# A nanobody against a *Marchantia polymorpha* SKP1 component protein

The starting design was a 115-residue nanobody set against the helices and an adjoining loop of a SKP1 component POZ domain-containing protein from *Marchantia polymorpha*. Every structure and binding outcome described here was computed rather than measured.

Target sequence: MDRKAADNNKTMDAEMKVNMVRLMSSDGEIFELEEEAASQSQAIKSLIETLGTDEPIQLPYVSRKILATMVRICKSKLESQNLLKRSNQKS

Starting nanobody: QVQLQESGGGLVQPGGSLRLSCAASGSIEGIMAFGWYRQPPGKQREWVATIDNGGKPFYADSVKGRFAISRDNAKNTVYLQMNDLKPEDTAVYYCNAFEPWDMSWGQGTQVTVSS

Structure prediction before any mutation:
């Protein structure tokens, strides 16, 4: 029973203010995504843990095209993870 | 797996120079860039310099003109030449190797700039 989850919806909404991470490519383009999504890449997770998220994490050795691909994959991995969690909750 | 071993740290007077080395071994073919980061006492680790596979260097503003990163592909070694050292450069310096889905860190070498 998710009575605590229902009571926590207000609190979870406040707590589910998603921490955003900004990543900067070699050509200066900024990609913004949820920290949880960025953490799907162990490399980006390591940089988040090392540098923090207050400033854009600079990746001057990563082109815009490569970084866009990395971001897309990170988001897809998080979506798959969230879909699995929803499926487990229904059972 | 990539293994990284730093060396070359030490105690130096302000205005002095040091050259750090980072020897890389293991599965290095997938690495996009090698870099140096540093962690000053009581502070968060910060980026210093990076060199990509083409040999192009990148620097933090705080070290531009004083530090030079280079690599020797035959030795799989990355260097950080540090000139005109200041007390603010005191930190543990870490080598790293970047791949899109994995990142390797060395254990660090201490650099202390003190009169």
């Amino acid at each position: 029973m998710d009575r605590k989850a229902a009571d926590n919806n207000k609190t979870m909404d406040a707590e589910m203010k998603v921490n955003m991470v900004r990543l900067m490519s070699s050509d200066g383009e900024i990609f913004e995504l949820e920290e949880e999504a960025a953490s799907q890449s162990q490399a980006i997770k390591s940089l988040i843990e090392t540098l923090g998220t207050d400033e854009p994490i600079q990746l001057p050795y990563v082109s815009r095209k490569i970084l866009a691909t990395m971001v897309r994959i990170c988001k897809s991995k998080l979506e798959s993870q969230n879909l699995l969690k929803r499926s487990n909750q229904k059972s | 797996q990539v293994q990284l071993q730093e060396s070359g740290g030490g105690l130096v007077q302000p205005g002095g120079s040091l050259r750090l080395s980072c020897a890389a071994s293991g599965s290095i073919e997938g690495i996009m860039a090698f870099g140096w980061y540093r962690q000053p006492p009581g502070k968060q680790r910060e980026w210093v310099a990076t060199i990509d596979n083409g040999g192009k260097p990148f620097y933090a503003d705080s070290v531009k003109g004083r530090f030079a990163i280079s690599r020797d592909n035959a030795k799989n070694t990355v260097y950080l030449q540090m000139n005109d050292l200041k007390p603010e450069d005191t930190a543990v310096y870490y080598c790293n190797a970047f791949e899109p889905w994995d990142m390797s860190w060395g254990q660090g070498t201490q650099v202390t700039v003190s009169s």

Residues are numbered sequentially along each chain, not by an antibody scheme, and all mutations were in the binder.

The binder's CDR3 lay against the helices. Its Pro100 packed against target Met70 and made a backbone hydrogen bond to target Ser41. Trp101 met target Ser41, Ile73 and Cys74, Met103 covered target Ala43, Ser46 and Leu47, and Phe98 bridged target Ala43, Tyr61 and Val62. Binder Met32, Ala33, Trp47, Thr50 and Phe58 gathered around the target's Pro60–Val62 loop segment, while framework residues Tyr37, Gln44, Arg45 and Trp105 lined the target helix from Ser46 to Leu51.

Each mutant was made from, and compared with, the best design so far, called the template.

## 1. Ala33→Ile and Thr50→Val

As modelled, Ala33→Ile with Thr50→Val was a loss for binding. Both original residues, in CDR1 and CDR2 respectively, had rested against target Tyr61, and the mutant could not be placed with confidence. Isoleucine may have crowded the ring, or the threonine hydroxyl may have been missed.

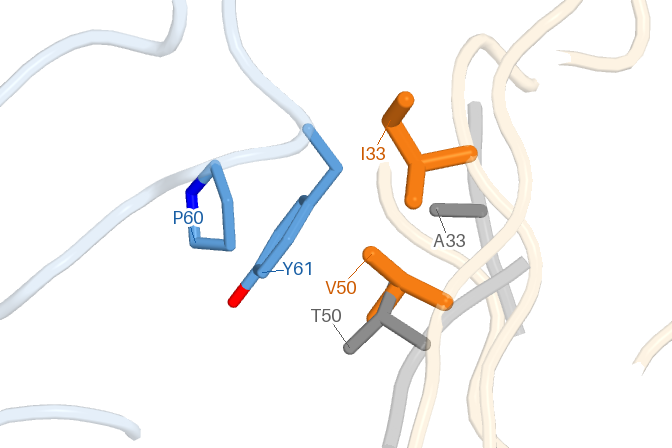
Ala33→Ile and Thr50→Val beside target Pro60 and Tyr61, with old side chains gray, new ones orange and target residues blue. In every panel, a dashed line is a polar contact in that particular model; only those that persist from model to model count as bonds in the text.

## 2. Ile28→Thr and Met103→Ile

Ile28→Thr with Met103→Ile was, by prediction, likely an improvement. Position 28 in CDR1 had no steady target contact before or after. Ile103 kept only target Ala43 among methionine's partners, while binder Phe98 gained packing against target Leu47. A shorter, less flexible hydrophobe may have suited this helix face, although its effect was not isolated. Both mutations entered the template.

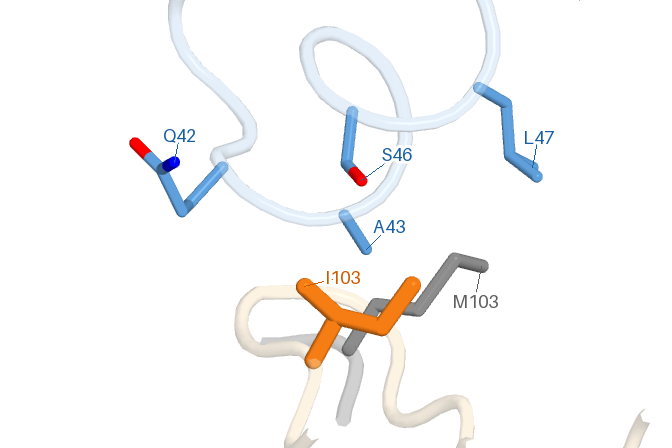
Met103→Ile beside target Gln42, Ala43, Ser46 and Leu47.

## 3. Phe58→Ile and Ile103→Gln

According to the prediction, the mutant with Phe58→Ile and Ile103→Gln bound worse than the template. Phe58 in CDR2 had leaned on target Pro60, and Ile103 on target Ala43. No reliable pose emerged, but burying a polar amide against alanine's methyl group was a plausible cost.

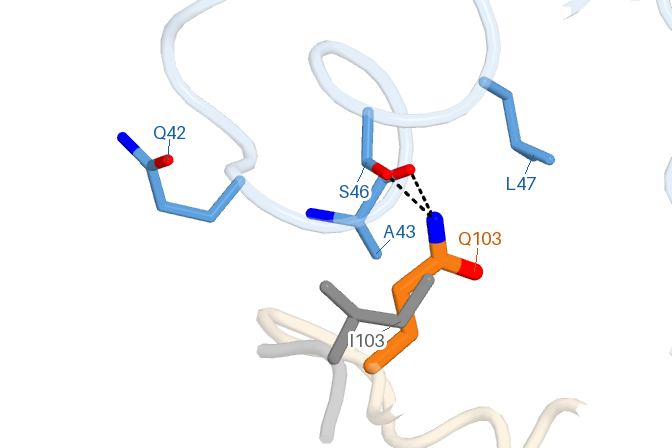
Ile103→Gln with target Gln42, Ala43, Ser46 and Leu47.

## 4. Asp102→Asn and Ile103→Phe

Weaker binding was computed for Asp102→Asn with Ile103→Phe. In the template's CDR3, Asp102 only grazed target Ala43, whereas Ile103 packed against it. The mutant's placement was uncertain. A rigid ring may have been too bulky at 103, though the lost charge at 102 could also have mattered.

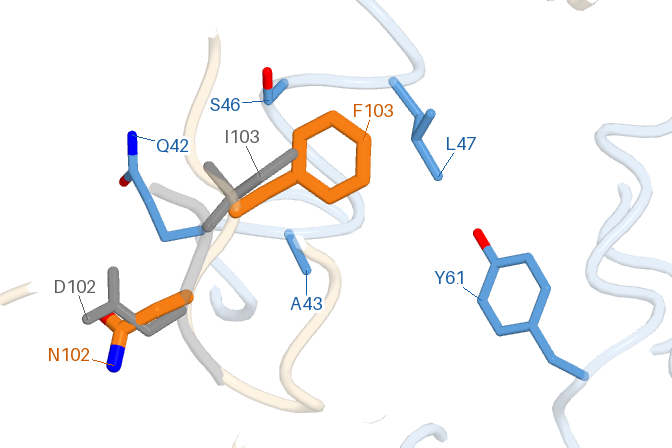
Asp102→Asn and Ile103→Phe near target Gln42, Ala43, Ser46, Leu47 and Tyr61.

## 5. Thr50→Trp and Pro100→Leu

When the binder took on Thr50→Trp and Pro100→Leu, the result was a large improvement in predicted binding. Where threonine had touched target Tyr61, the broad indole reached target Gln58 and Pro60. Leu100 stayed on target Met70 but lacked proline's backbone hydrogen bond to target Ser41. Binder Trp101 gained a backbone-to-backbone hydrogen bond with target Ala43, while Phe98 lost packing against target Ala43 and Leu59.

Wider coverage of the target loop and release of CDR3 from proline's constraint could each have contributed. Both mutations were carried forward.

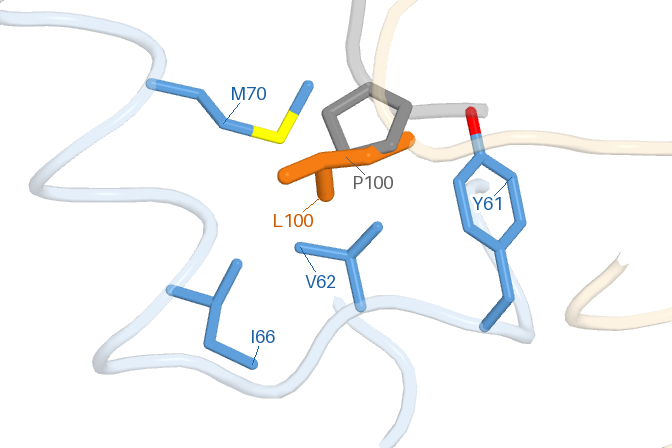
Pro100→Leu beside target Tyr61, Val62, Ile66 and Met70.

## 6. Glu99→Gly and Asp102→Tyr

The prediction for Glu99→Gly with Asp102→Tyr read as a probable large loss of affinity. Both CDR3 positions merely brushed the target around Ala43, before and after. Binder Trp50 exchanged target Gln58 for Tyr61, and Phe98 regained target Ala43 and Leu59. These contacts did not explain so large a loss; glycine may have loosened CDR3, or the acidic charges may have mattered.

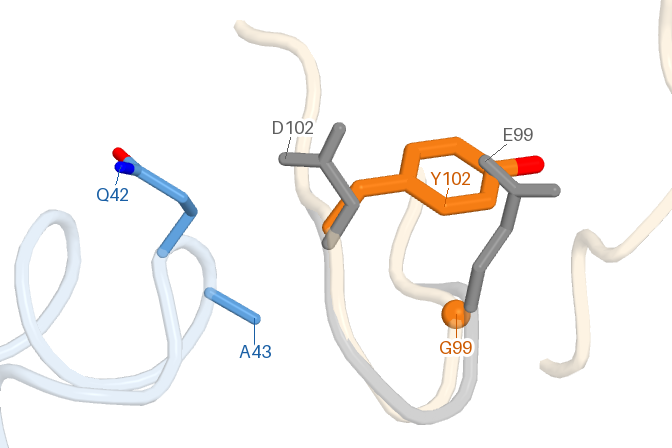
Glu99→Gly and Asp102→Tyr near target Gln42 and Ala43.

## 7. Phe98→Ile and Leu100→Pro

In the model, Phe98→Ile with Leu100→Pro was a heavy loss for binding. Phe98 had spanned target Leu47 and Tyr61, and Leu100 had sat against target Met70. The mutant gave no dependable arrangement. Restoring proline may have undone the backbone geometry gained in mutant 5.

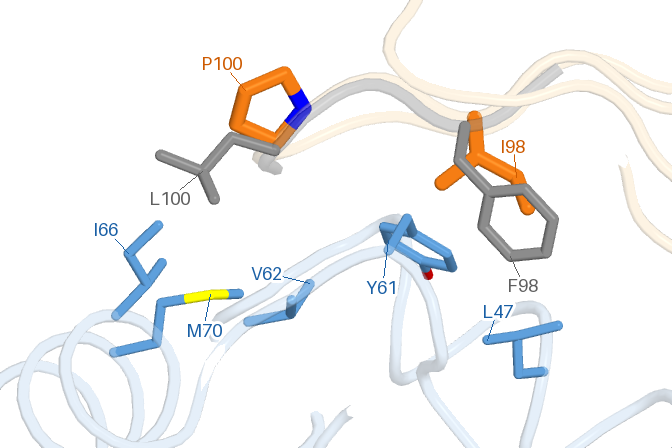
Phe98→Ile and Leu100→Pro with target Leu47, Tyr61, Val62, Ile66 and Met70.

## 8. Glu99→Ala and Leu100→Ala

Glu99→Ala with Leu100→Ala was computed to be a likely major setback. Glu99 had only skimmed target Ala43 and Tyr61, whereas Leu100 had engaged target Met70. With the new pose unresolved, the simplest inference was that a methyl group could not replace leucine's hydrophobic reach, although glutamate's removal remained a possible cause.

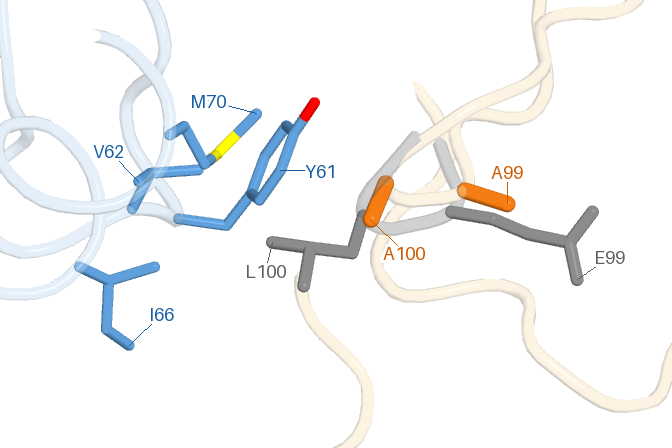
Glu99→Ala and Leu100→Ala near target Tyr61, Val62, Ile66 and Met70.

## 9. Asp102→Gly and Ile103→Met

The mutant with Asp102→Gly and Ile103→Met was predicted to bind far worse than the template. Asp102 had lightly touched target Gln42 and Ala43, and Ile103 by now lay against target Ala43 and Leu47. No trustworthy complex was obtained. Added flexibility, in glycine's backbone and methionine's side chain, may have left CDR3 less well ordered.

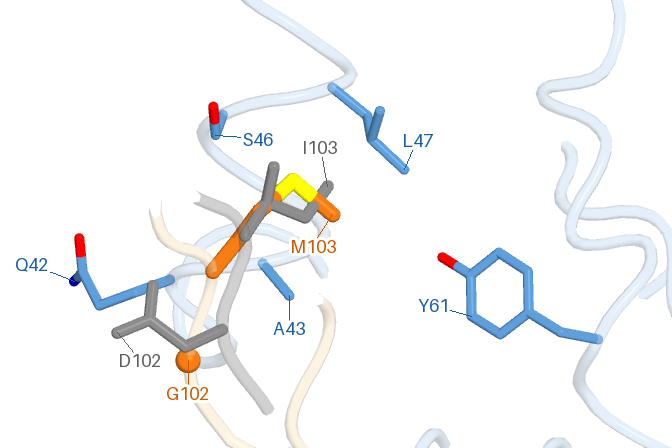
Asp102→Gly and Ile103→Met beside target Gln42, Ala43, Ser46, Leu47 and Tyr61.

## 10. Met32→Ile and Phe98→Arg

Much weaker binding was computed for Met32→Ile with Phe98→Arg. Met32 in CDR1 had contacted target Tyr61, which Phe98 also met along with target Leu47. The new contacts could not be assigned, but placing arginine's charge in this largely nonpolar patch probably carried a desolvation penalty.

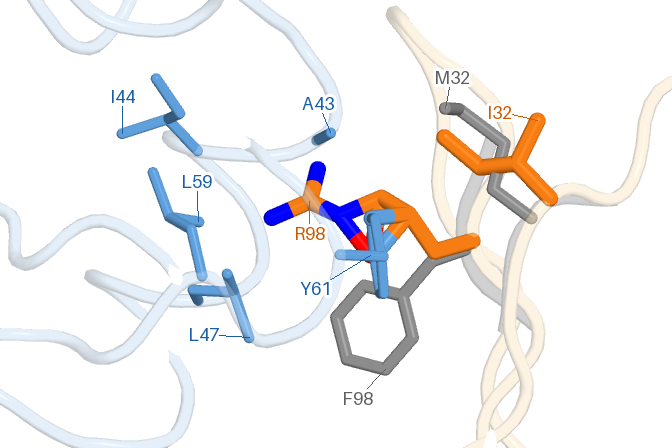
Met32→Ile and Phe98→Arg among target Ala43, Ile44, Leu47, Leu59 and Tyr61.

## 11. Trp50→Thr and Ile103→Met

Giving the binder Trp50→Thr and Ile103→Met resulted in a large loss of predicted binding. Position 50 withdrew from target Gln58 and Pro60 to Tyr61, while Met103 kept isoleucine's partners, target Ala43 and Leu47. Binder Trp101 lost its backbone bond with target Ala43, and Met32 left target Tyr61. Phe98 traded target Leu47 for Ala43, and Leu100 added target Ile66.

Leu100 therefore could not sustain the predicted gain with both reversions present, and the missing indole was a reasonable suspect.

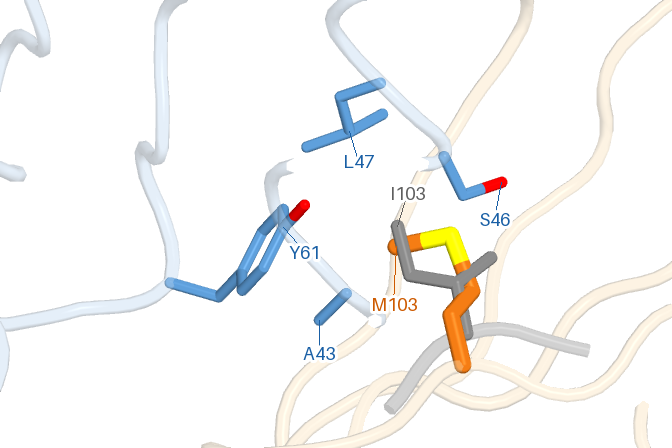
Ile103→Met with target Ala43, Ser46, Leu47 and Tyr61.

## 12. Trp50→Tyr and Ile103→Glu

For Trp50→Tyr with Ile103→Glu, the computed reading was probably a steep fall in affinity. Trp50 had covered target Gln58 and Pro60, and Ile103 target Ala43 and Leu47. The mutant found no convincing position. A carboxylate would be poorly matched to those aliphatic helix residues, and tyrosine's smaller ring may not have replaced the indole.

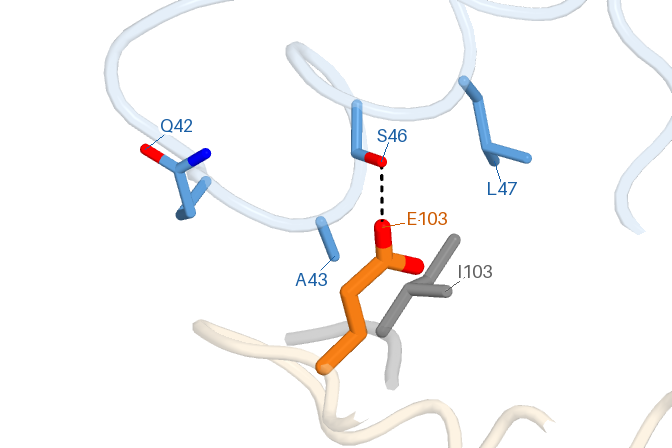
Ile103→Glu beside target Gln42, Ala43, Ser46 and Leu47.

## 13. Phe58→Leu and Phe98→Asn

As modelled, Phe58→Leu with Phe98→Asn was a gain for binding. Binder Phe58 no longer had a steady contact, and its replacement just reached target Gln58 and Pro60. Asn98 retained target Tyr61 but gave up target Leu47. The contacts offered no clear reason for the gain, though they showed that position 98 did not need a ring in this setting. Both mutations joined the template.

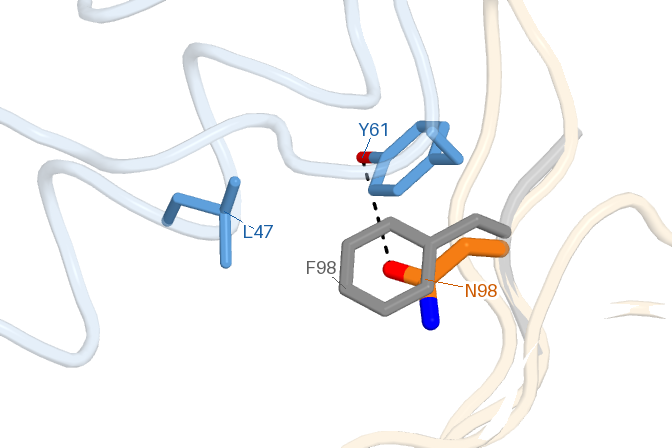
Phe98→Asn with target Leu47 and Tyr61.

## 14. Leu100→Ile and Trp101→Arg

Leu100→Ile with Trp101→Arg was likely a severe setback for predicted binding. Leu100 had met target Met70, while Trp101 had spread over target Ser41, Met70 and Ile73 and bonded to the backbone of target Ala43. The mutant could not be reliably positioned. Replacing an indole with a charged group on this mostly hydrophobic surface seemed the greater disruption, although altered branching at 100 may have added to it.

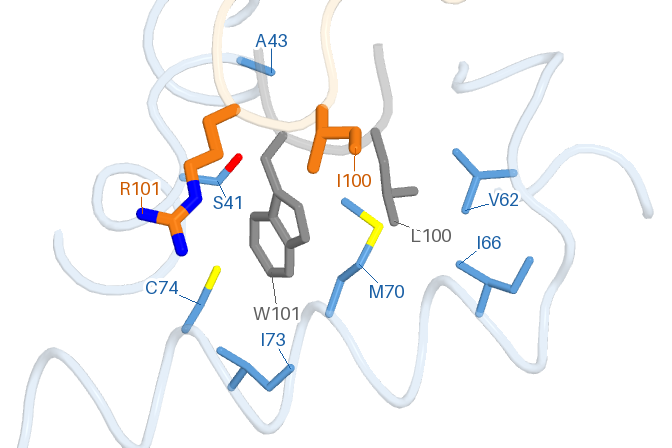
Leu100→Ile and Trp101→Arg among target Ser41, Ala43, Val62, Ile66, Met70, Ile73 and Cys74.

## 15. Trp50→Thr and Trp101→Phe

According to the prediction, the mutant with Trp50→Thr and Trp101→Phe bound far worse than the template. Threonine kept target Pro60 but not Gln58. Phe101 only grazed target Ala43, losing tryptophan's packing and backbone bond. In the framework, Gln44 lost its packing and hydrogen bond with target Thr50, while Arg45 gained target Leu51 and Trp105 gained target Leu47. Aromatic character alone appeared insufficient at 101, though both tryptophans were removed together.

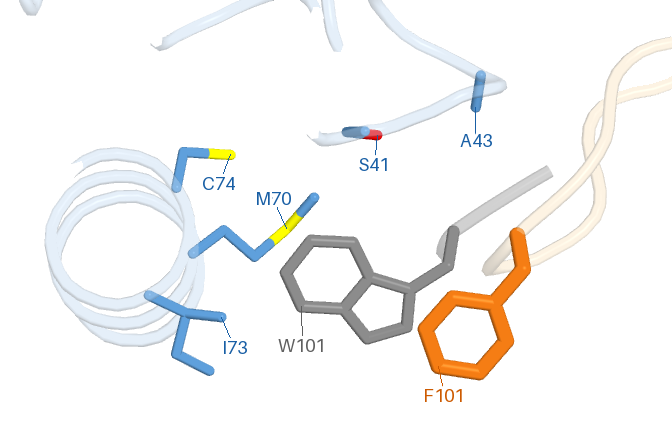
Trp101→Phe beside target Ser41, Ala43, Met70, Ile73 and Cys74.

## 16. Met32→Ile and Glu99→Tyr

Tighter binding was computed for Met32→Ile with Glu99→Tyr. Methionine's packing against target Tyr61 gave way to glancing contacts with target Pro60, Tyr61 and Val62. Position 99, which had brushed target Ala43 and Tyr61, now brushed only Ala43.

The benefit may have been indirect. Binder Tyr37 gained packing against target Leu47, Trp50 reached target Leu59, and Arg45 formed a backbone-to-backbone hydrogen bond with target Thr50, which lost its contacts with binder Gln44 and Trp105. Both mutations were kept. Ile32's acceptance here also pointed to Arg98 as the likelier liability in mutant 10.

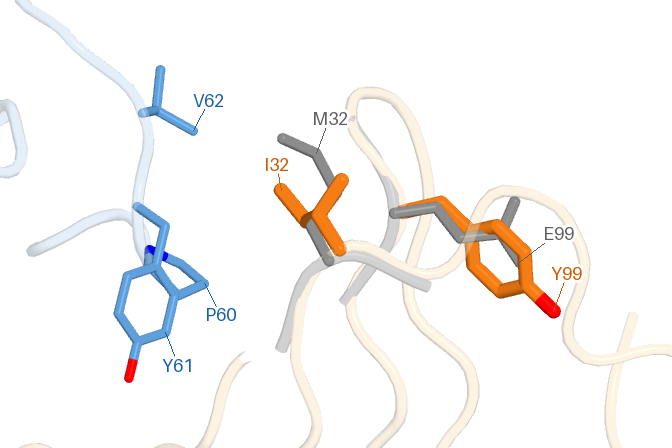
Met32→Ile and Glu99→Tyr near target Pro60, Tyr61 and Val62.

## 17. Lys56→Leu and Leu100→Thr

When the binder took on Lys56→Leu and Leu100→Thr, the result was a large loss of predicted binding. Position 56 in CDR2 lost its backbone hydrogen bond to target Tyr61, and Thr100 only skimmed target Ala43 and Met70. The pose shifted, and binder Trp50 lost its packing against target Gln58 and Leu59 and its backbone bond to target Tyr61. The small, polar threonine may have anchored CDR3 less well than leucine, but either mutation could have caused the shift.

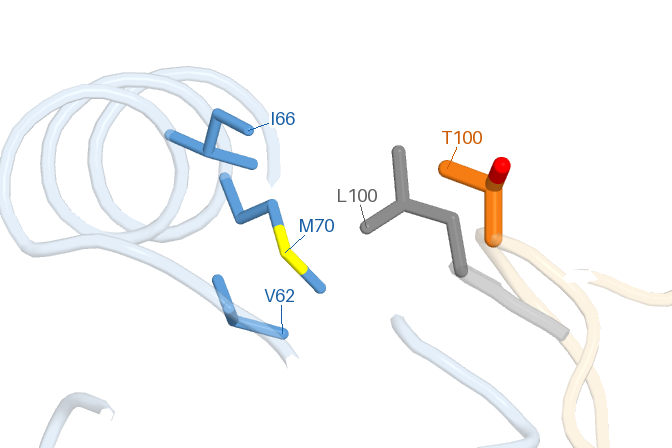
Leu100→Thr beside target Val62, Ile66 and Met70.

## The final design

Mutant 16 was the best overall, with a confidently modelled interface and far better predicted binding than the start. It carried Ile28→Thr, Met32→Ile, Thr50→Trp, Phe58→Leu, Phe98→Asn, Glu99→Tyr, Pro100→Leu and Met103→Ile.

Final sequence: QVQLQESGGGLVQPGGSLRLSCAASGSTEGIIAFGWYRQPPGKQREWVAWIDNGGKPLYADSVKGRFAISRDNAKNTVYLQMNDLKPEDTAVYYCNANYLWDISWGQGTQVTVSS

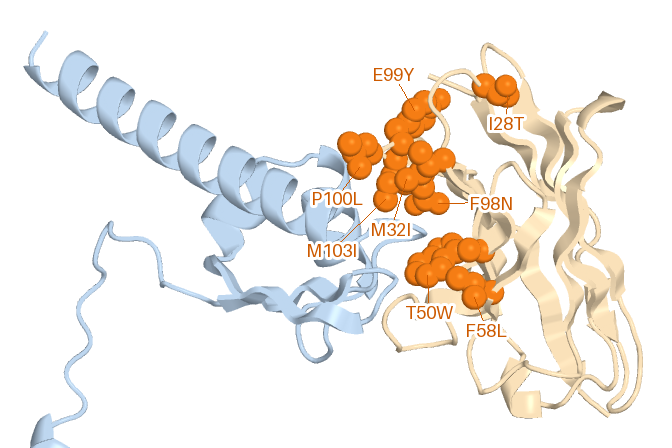
The whole final complex, with the target pale blue, the binder pale orange and side chains that differ from the start as orange spheres.

## What the target wants from a binder

Because mutations came in pairs, preferences at single positions remained inferences. Against the helices, the predictions favored a hydrophobic CDR3: leucine at 100 on target Met70, isoleucine at 103 on target Ala43 and Leu47, and tryptophan at 101 across target Ser41, Met70, Ile73 and Cys74, its backbone bonded to target Gln42 and Ala43.

Against the target's Gln58–Tyr61 loop, they favored tryptophan at binder position 50, supported by a small Ala33 and by backbone hydrogen bonds from Trp50 and Lys56 to target Tyr61. Framework Tyr37, Gln44, Arg45 and Trp105, never mutated, completed the interface along target Ser46–Leu51. Binder positions 28, 32, 58, 98 and 99 left some room for change.

The predictions disfavored designs with charge at 98, 101 or 103, glycine at 99 or 102, a smaller residue in place of Trp50 or Trp101, or any tested replacement of Leu100 or Ile103.